Target, a DUF4844 domain-containing protein from Caulobacteraceae: MESYLIDPPADVIQRLDDLLATPKFAADGVLYSGIGDQVAREAAEAIVNAAIAKVRDIIGEPTNSTTVLEIFKAGLQRLDLMDTEDRERAACHIEEIMDCIGLESSQGLLNAFVYGFDVSDLAP

Starting minibinder: NRSRYEALKRLLRFFFRDYKLDPEFEFRYRSDGDDETAELFLDFPESFSRESEERLIENIREMIERALKAIDERAQ

The predicted pose of the binder on its target:
Amino acid sequence: MESYLIDPPADVIQRLDDLLATPKFAADGVLYSGIGDQVAREAAEAIVNAAIAKVRDIIGEPTNSTTVLEIFKAGLQRLDLMDTEDRERAACHIEEIMDCIGLESSQGLLNAFVYGFDVSDLAP
Amino acid sequence: NRSRYEALKRLLRFFFRDYKLDPEFEFRYRSDGDDETAELFLDFPESFSRESEERLIENIREMIERALKAIDERAQ
Repeated sequence: MESYLIDPPADVIQRLDDLLATPKFAADGVLYSGIGDQVAREAAEAIVNAAIAKVRDIIGEPTNSTTVLEIFKAGLQRLDLMDTEDRERAACHIEEIMDCIGLESSQGLLNAFVYGFDVSDLAP
Repeated sequence: NRSRYEALKRLLRFFFRDYKLDPEFEFRYRSDGDDETAELFLDFPESFSRESEERLIENIREMIERALKAIDERAQ
């Protein structure tokens, strides 16, 4: 796993706060049907929100890419019982965190979570 | 089966992002009775050598096969 210092945008805290306020795992009216049970949806949302908050707590100091990827891995492990559709949505939410902080690559973490295998041996 | 295509598109998008690859790609979907096939077309930047392109195509094919197996196992 490649380690380097993240270079976040100047407004990273505002971006993370906006993301915290956005509902997670809700139906989007297009393809994703959402987690129908409200208690289950809120529990899954809390796991993603905890990852956002942990990233927010550290991103104000020099932050290593692998530290953030470990935060993501720990959060996704708590979602390990999701079906494929919900796993894909969770991965999209993690990707949004990556976009907020300027982390370009999950280094195979997202595909490993959704599909259950390591794609790194197939990369150039 | 459109849901399988959407899953494969997501897989490839994450992979290309994660390893900083930027090909143009397209699935051409075909349904023929109960049989459903798709062809993946990839168009890499001219900076790729033919040998590197061929190797990456084989690796992508293997990745797709692994992903389809994983998708089918979870649908059970």

All structures and binding effects described here were predicted by computation, and none was measured in an experiment.

## Design 1: E62G/R74W

E62G/R74W, both in binder helix 2, was strongly disfavored by the calculation. E62 had rested against target L122, while R74 had hydrogen-bonded to the backbone of target V114 and lain beside the like-charged target R87. The variant could not be placed reliably on the target. Glycine may have loosened the helix, or tryptophan may have been too bulky. The starting design remained the running best.

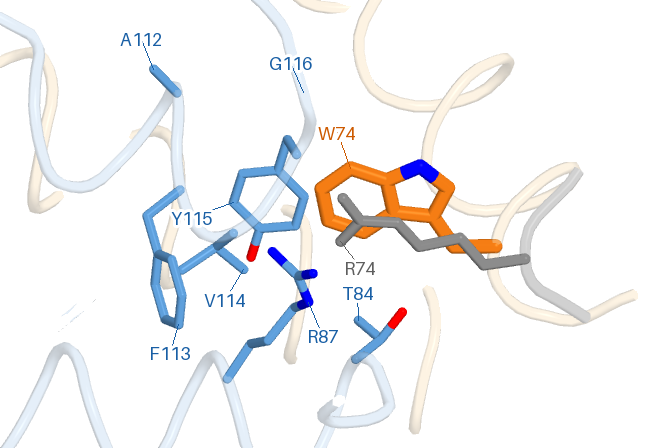
R74W near target T84, R87 and V114, with the old side chain gray, the new one orange and target residues blue. Throughout, dashed lines are the polar contacts of just the one model drawn; the description keeps to bonds found in a majority of the models.

## Design 2: Y19V/R66E

Y19V/R66E was expected to be a much weaker binder. Y19 in helix 1 had covered target S120 and A123. R66 in helix 2 had lain across target F117 and L122 and formed a salt bridge with target D121. No dependable complex emerged, but a smaller side chain at 19 and an acid facing D121 were both plausible liabilities.

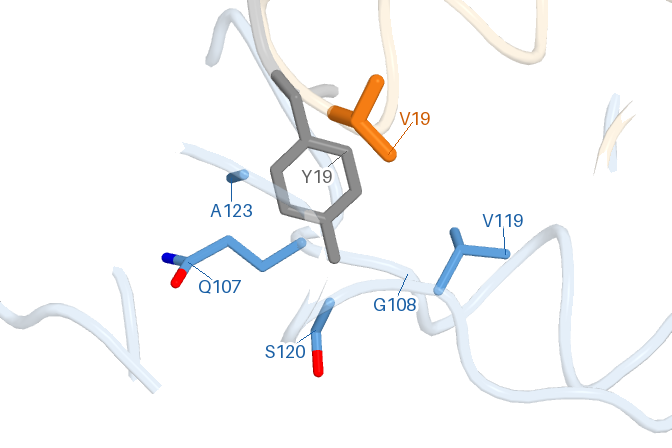
Y19V beside target V119, S120 and A123.

## Design 3: R17F/L56S

The calculation strongly disfavored R17F/L56S. R17 in helix 1 had formed salt bridges with target E95 and D99 and hydrogen bonds to the target backbone at L103 and E104, none of which a phenylalanine side chain can make. L56 in helix 2 had only grazed target L122 and P124, though serine there might have weakened the binder's fold. The new binding mode was uncertain, and neither edit was isolated.

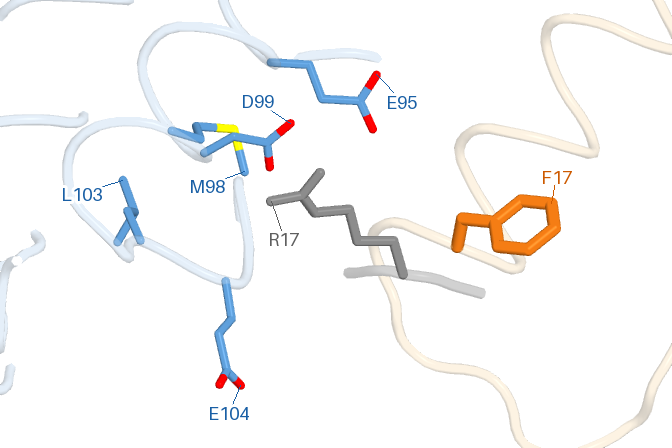
R17F, laid onto the earlier design's pose, near target E95, D99, L103 and E104.

## Design 4: R13K/K20A

R13K/K20A was predicted to be very harmful. R13 in helix 1 had paired with target E95, and K20 in the following loop with target E104. Lysine preserved the first positive charge, whereas alanine removed the second. Without a trustworthy model of the complex, the remaining contacts could not be read.

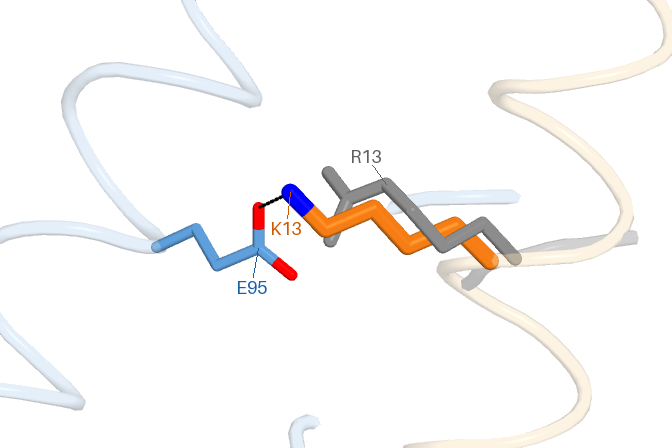
R13K opposite target E95.

## Design 5: R10Y

R10Y was favored by the calculation and became the running best. At this helix 1 position, arginine had touched target C92, and tyrosine lay against both C92 and target E88. The flat ring probably covered this stretch of target helix better than the flexible arginine. Elsewhere, binder A67 gained contact with target Y115, and binder R17 stopped packing against target E95 while keeping the salt bridge.

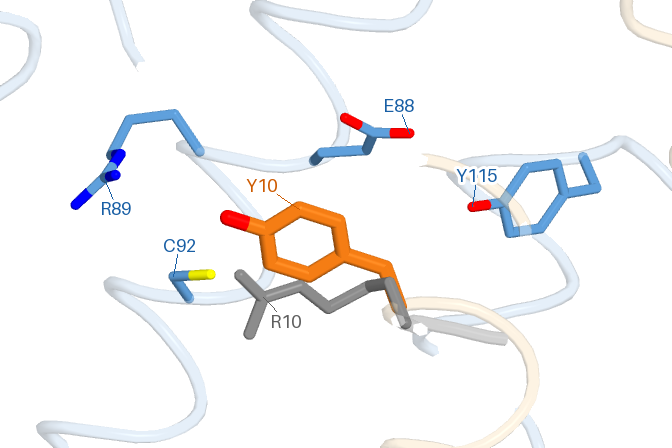
R10Y beside target E88, R89 and C92.

## Design 6: Y10T/D18E

With Y10T/D18E, a much weaker binder was expected. Threonine removed the ring that had covered target E88 and C92. D18, late in helix 1, had nestled against the target loop from S105 to G108, with hydrogen bonds to S105, S106 and G108. Glutamate's extra carbon could have spoiled that geometry despite the conserved charge. The variant found no convincing placement, and either edit could have been responsible.

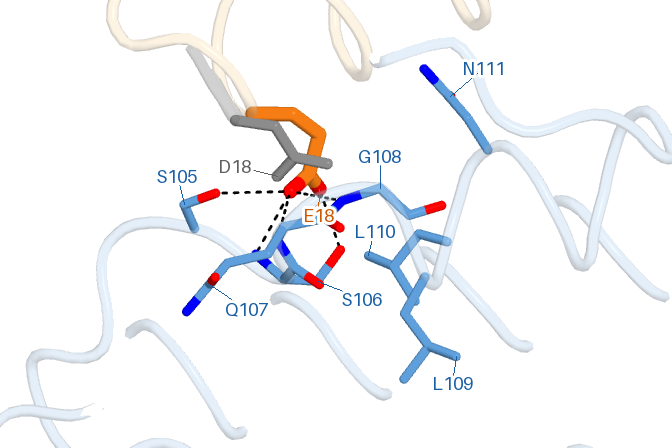
D18E by target S105, S106, Q107 and G108.

## Design 7: A7S/A70V

A7S/A70V was predicted to be helpful, and both edits joined R10Y in the running best. S7 in helix 1 kept alanine's backbone hydrogen bond to target Y115 and added one to target E88 through its hydroxyl. In helix 2, A70 had scarcely reached Y115, whereas the larger valine packed against it. Each edit added a plausible benefit, so the credit could not be divided.

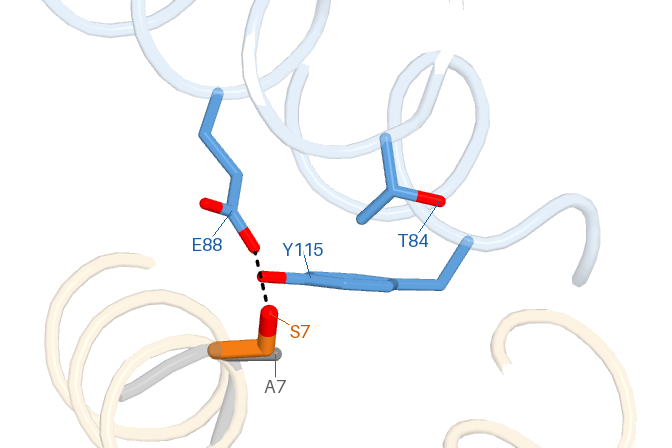
A7S near target T84, E88 and Y115.

## Design 8: S52E

S52E was predicted to be harmless, but offered no gain and was not kept. Neither serine nor glutamate at this helix 2 position made lasting contact with the target, which probably explained why the added charge mattered little.

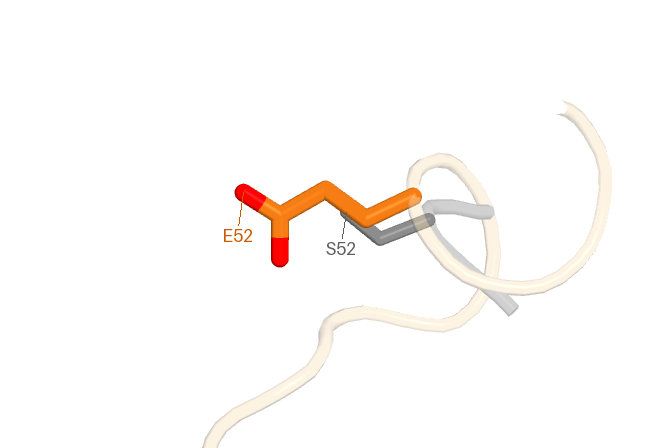
S52E, with no target residue close enough to draw.

## Design 9: F14H/S52E

F14H/S52E was disfavored by the calculation. F14 in helix 1 had sat among target A91, E95, L110 and N111, and histidine only brushed them. Binder R17 also shifted its packing from target M98 to E95. Since S52E alone had been neutral, F14H was the likely cause, suggesting that the smaller, more polar ring filled this site poorly.

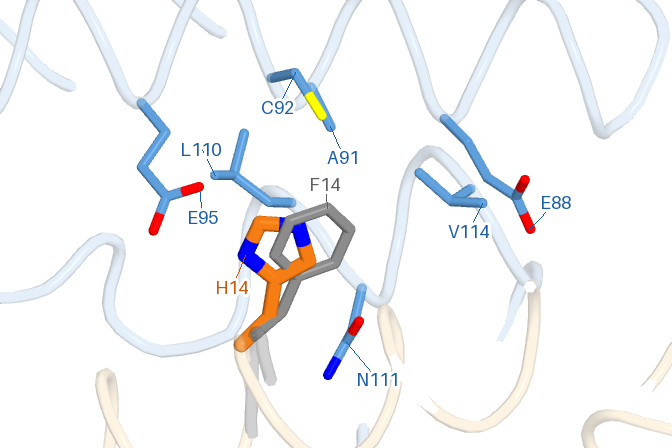
F14H among target A91, E95, L110 and N111.

## Design 10: S31R

The calculation was indifferent to S31R, and the running best stood. This position in the binder's first strand did not engage the target with either side chain. A contact between binder E6 and target L31 disappeared without evident cost.

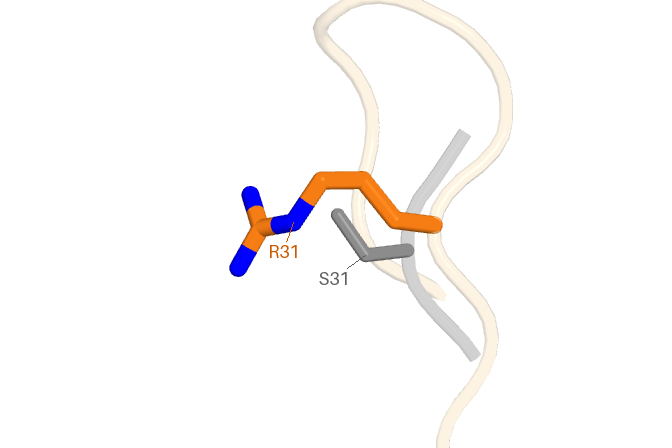
S31R, with no target residue near enough to show.

## Design 11: R13K/E53Q

R13K/E53Q was expected to bind about as well as the running best and was not adopted. Lysine retained the salt bridge to target E95, and position 53 in helix 2 had no persistent target contact before or after.

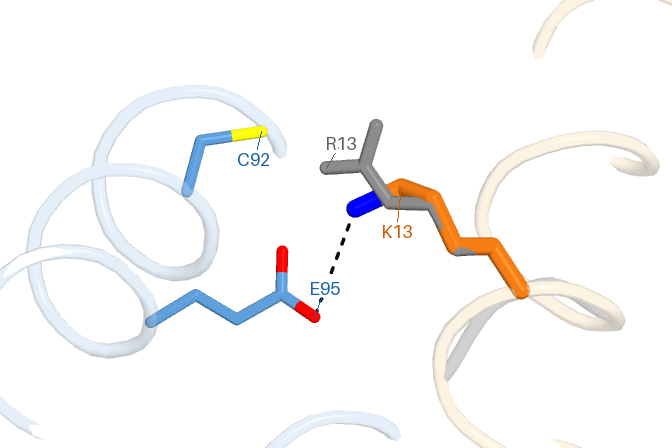
R13K near target C92 and E95.

## Design 12: R2L/R13K

R2L/R13K was predicted to be harmless, leaving the running best unchanged. In these models, neither arginine nor leucine at position 2, in the binder's N-terminal loop, held a stable target contact. K13 again paired with target E95.

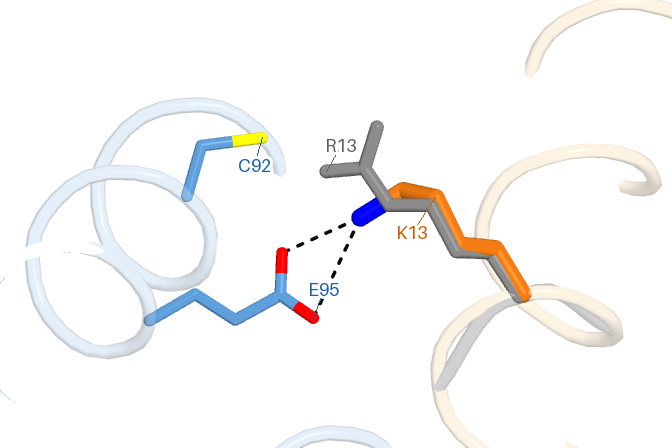
R13K alongside target C92 and E95.

## Design 13: R74Q

R74Q was expected to give a weaker binder. Arginine had hydrogen-bonded to target T84 and the backbone of target V114, while lying against target R87. Glutamine removed that close pairing of positive charges and settled on target D83 and T84, but lost the V114 bond and R87 packing. Arginine's reach seemed to be worth more than relief from charge repulsion.

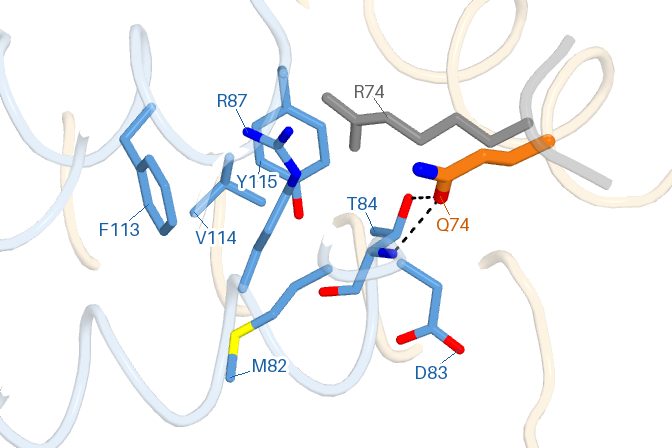
R74Q near target D83, T84, R87 and V114.

## Design 14: P23V/M63L

The calculation favored P23V/M63L, and both edits entered the running best. Loop position 23 made no lasting target contact in either form. L63 in helix 2 met the same hydrophobic target residues as methionine: F117, V119 and L122. Nearby, contacts seen in the starting design returned, with binder E62 and R66 against target L122 and R66 bridging to target D121. Binder R74 stopped packing against target R87. Leucine may have seated the helix better, but an indirect effect of replacing proline could not be excluded.

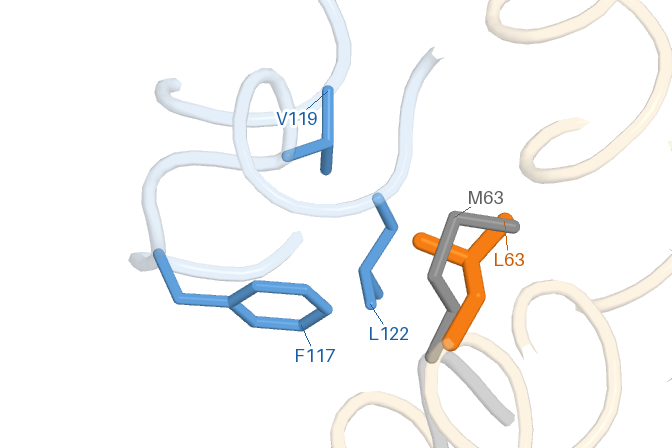
M63L facing target F117, V119 and L122.

## Design 15: E6D/L11F

E6D/L11F, both in helix 1, was predicted to be harmful. D6 kept the contact with target L31. L11 had leaned on target Y115, and phenylalanine also spread over target N111, F117 and V119, keeping the backbone hydrogen bond to N111. However, binder F15 lost target L122, and binder L63 lost target F117, which binder V70 now touched. The larger ring may have crowded its neighbors, although E6D was not tested alone.

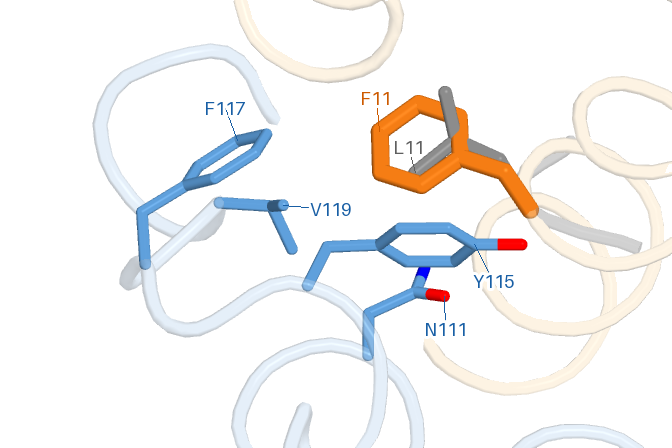
L11F among target N111, Y115, F117 and V119.

## Design 16: R2A/F15M

A much weaker binder was expected from R2A/F15M. In the current running best, R2 touched target E85 and formed a salt bridge with target E88, and alanine did neither. F15 in helix 1 had spanned target V119, L122 and A123, while methionine reached only L122, which binder R66 no longer touched. The earlier tolerance of R2L pointed toward the lost ring as the main cause, but R2 had not been engaged in that comparison.

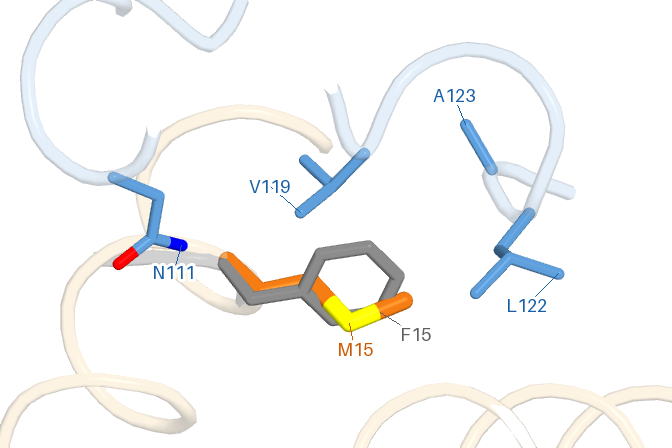
F15M beside target V119, L122 and A123.

## Design 17: R13K

On its own, R13K was predicted to be harmless, and it was not carried forward. The salt bridge to target E95 persisted, so either basic side chain seemed sufficient. This implicated K20A, and the loss of its pairing with target E104, in design 4, although that design had a different background.

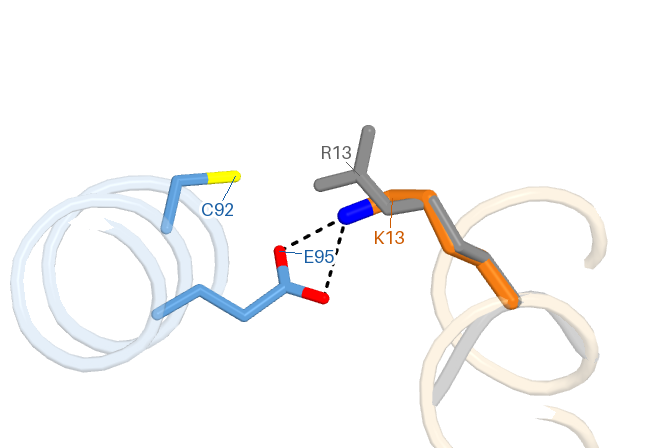
R13K next to target C92 and E95.

## Design 18: L11H/R66N

L11H/R66N was disfavored by the calculation. Histidine kept leucine's contacts, added a hydrogen bond to target N111, and packed against it and target F117. Binder F15 and D18 also gained hydrogen bonds, while binder F14 lost contact with N111. The shorter N66 still reached F117 but gave up target L122 and the salt bridge to target D121. Those losses, or the cost of burying a polar ring, may have outweighed the new bonds.

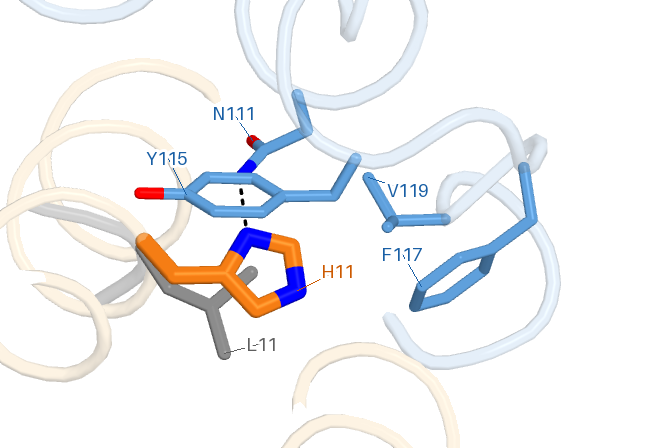
L11H near target N111, Y115 and F117.

## Design 19: S3R

S3R was neither favored nor disfavored by the calculation and was not kept. Serine in the N-terminal loop had no regular target partner, whereas arginine formed a salt bridge with target E85. A charge pair on a presumably mobile, exposed end may have been worth little.

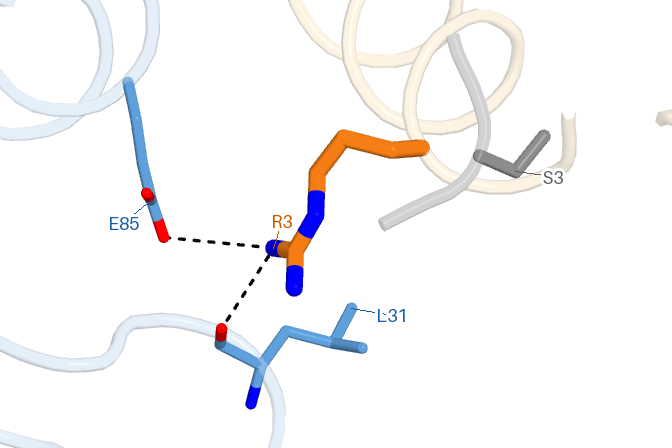
S3R near target L31 and E85.

## The overall best

Design 14 was the best overall, carrying A7S/R10Y/P23V/M63L/A70V, and was expected to be a much stronger binder than the starting design.

Its sequence: NRSRYESLKYLLRFFFRDYKLDVEFEFRYRSDGDDETAELFLDFPESFSRESEERLIENIRELIERALKVIDERAQ

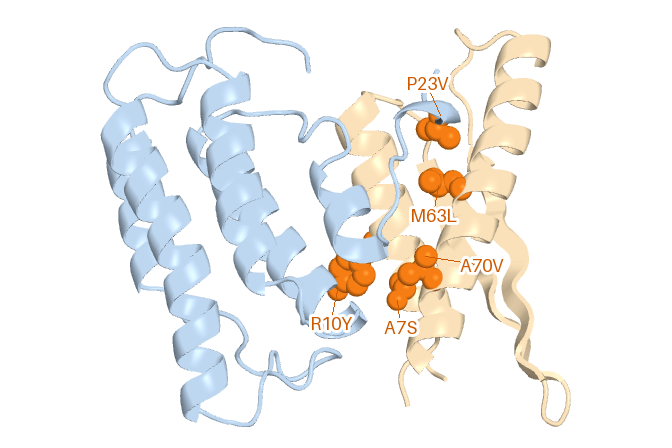
The whole final complex, with the target pale blue, the binder pale orange and side chains that differ from the start as orange spheres.

## What the target wanted

The predictions favored two binder helices presenting hydrophobic side chains to target Y115, F117, V119 and L122. Binder L11, F15, L63, A67, V70 and I71 covered that surface, with F14 set against target A91 and L110. Tyrosine at binder position 10 was the only edit shown to be favorable alone. The small hydrogen-bonding S7 arrived together with V70, and L63 together with V23.

Around this core, the predictions favored basic binder residues facing target acids: arginine or lysine at 13 for E95, R17 for E95 and D99, K20 for E104, and R66 for D121. The preferred designs also kept the short D18 against the target loop at S105 to G108, and the long R74 reaching the backbone of target V114.

The clearest edits to avoid were a polar ring at binder position 14 and glutamine at 74. Paired edits also argued, less directly, against removing the ring at 15 or 19, putting a ring at 11, lengthening D18, or losing the positive charge at 17, 20 or 66. Extra contacts alone did not ensure better predicted binding, and the calculation favored additions that left the existing hydrophobic core and salt bridges in place.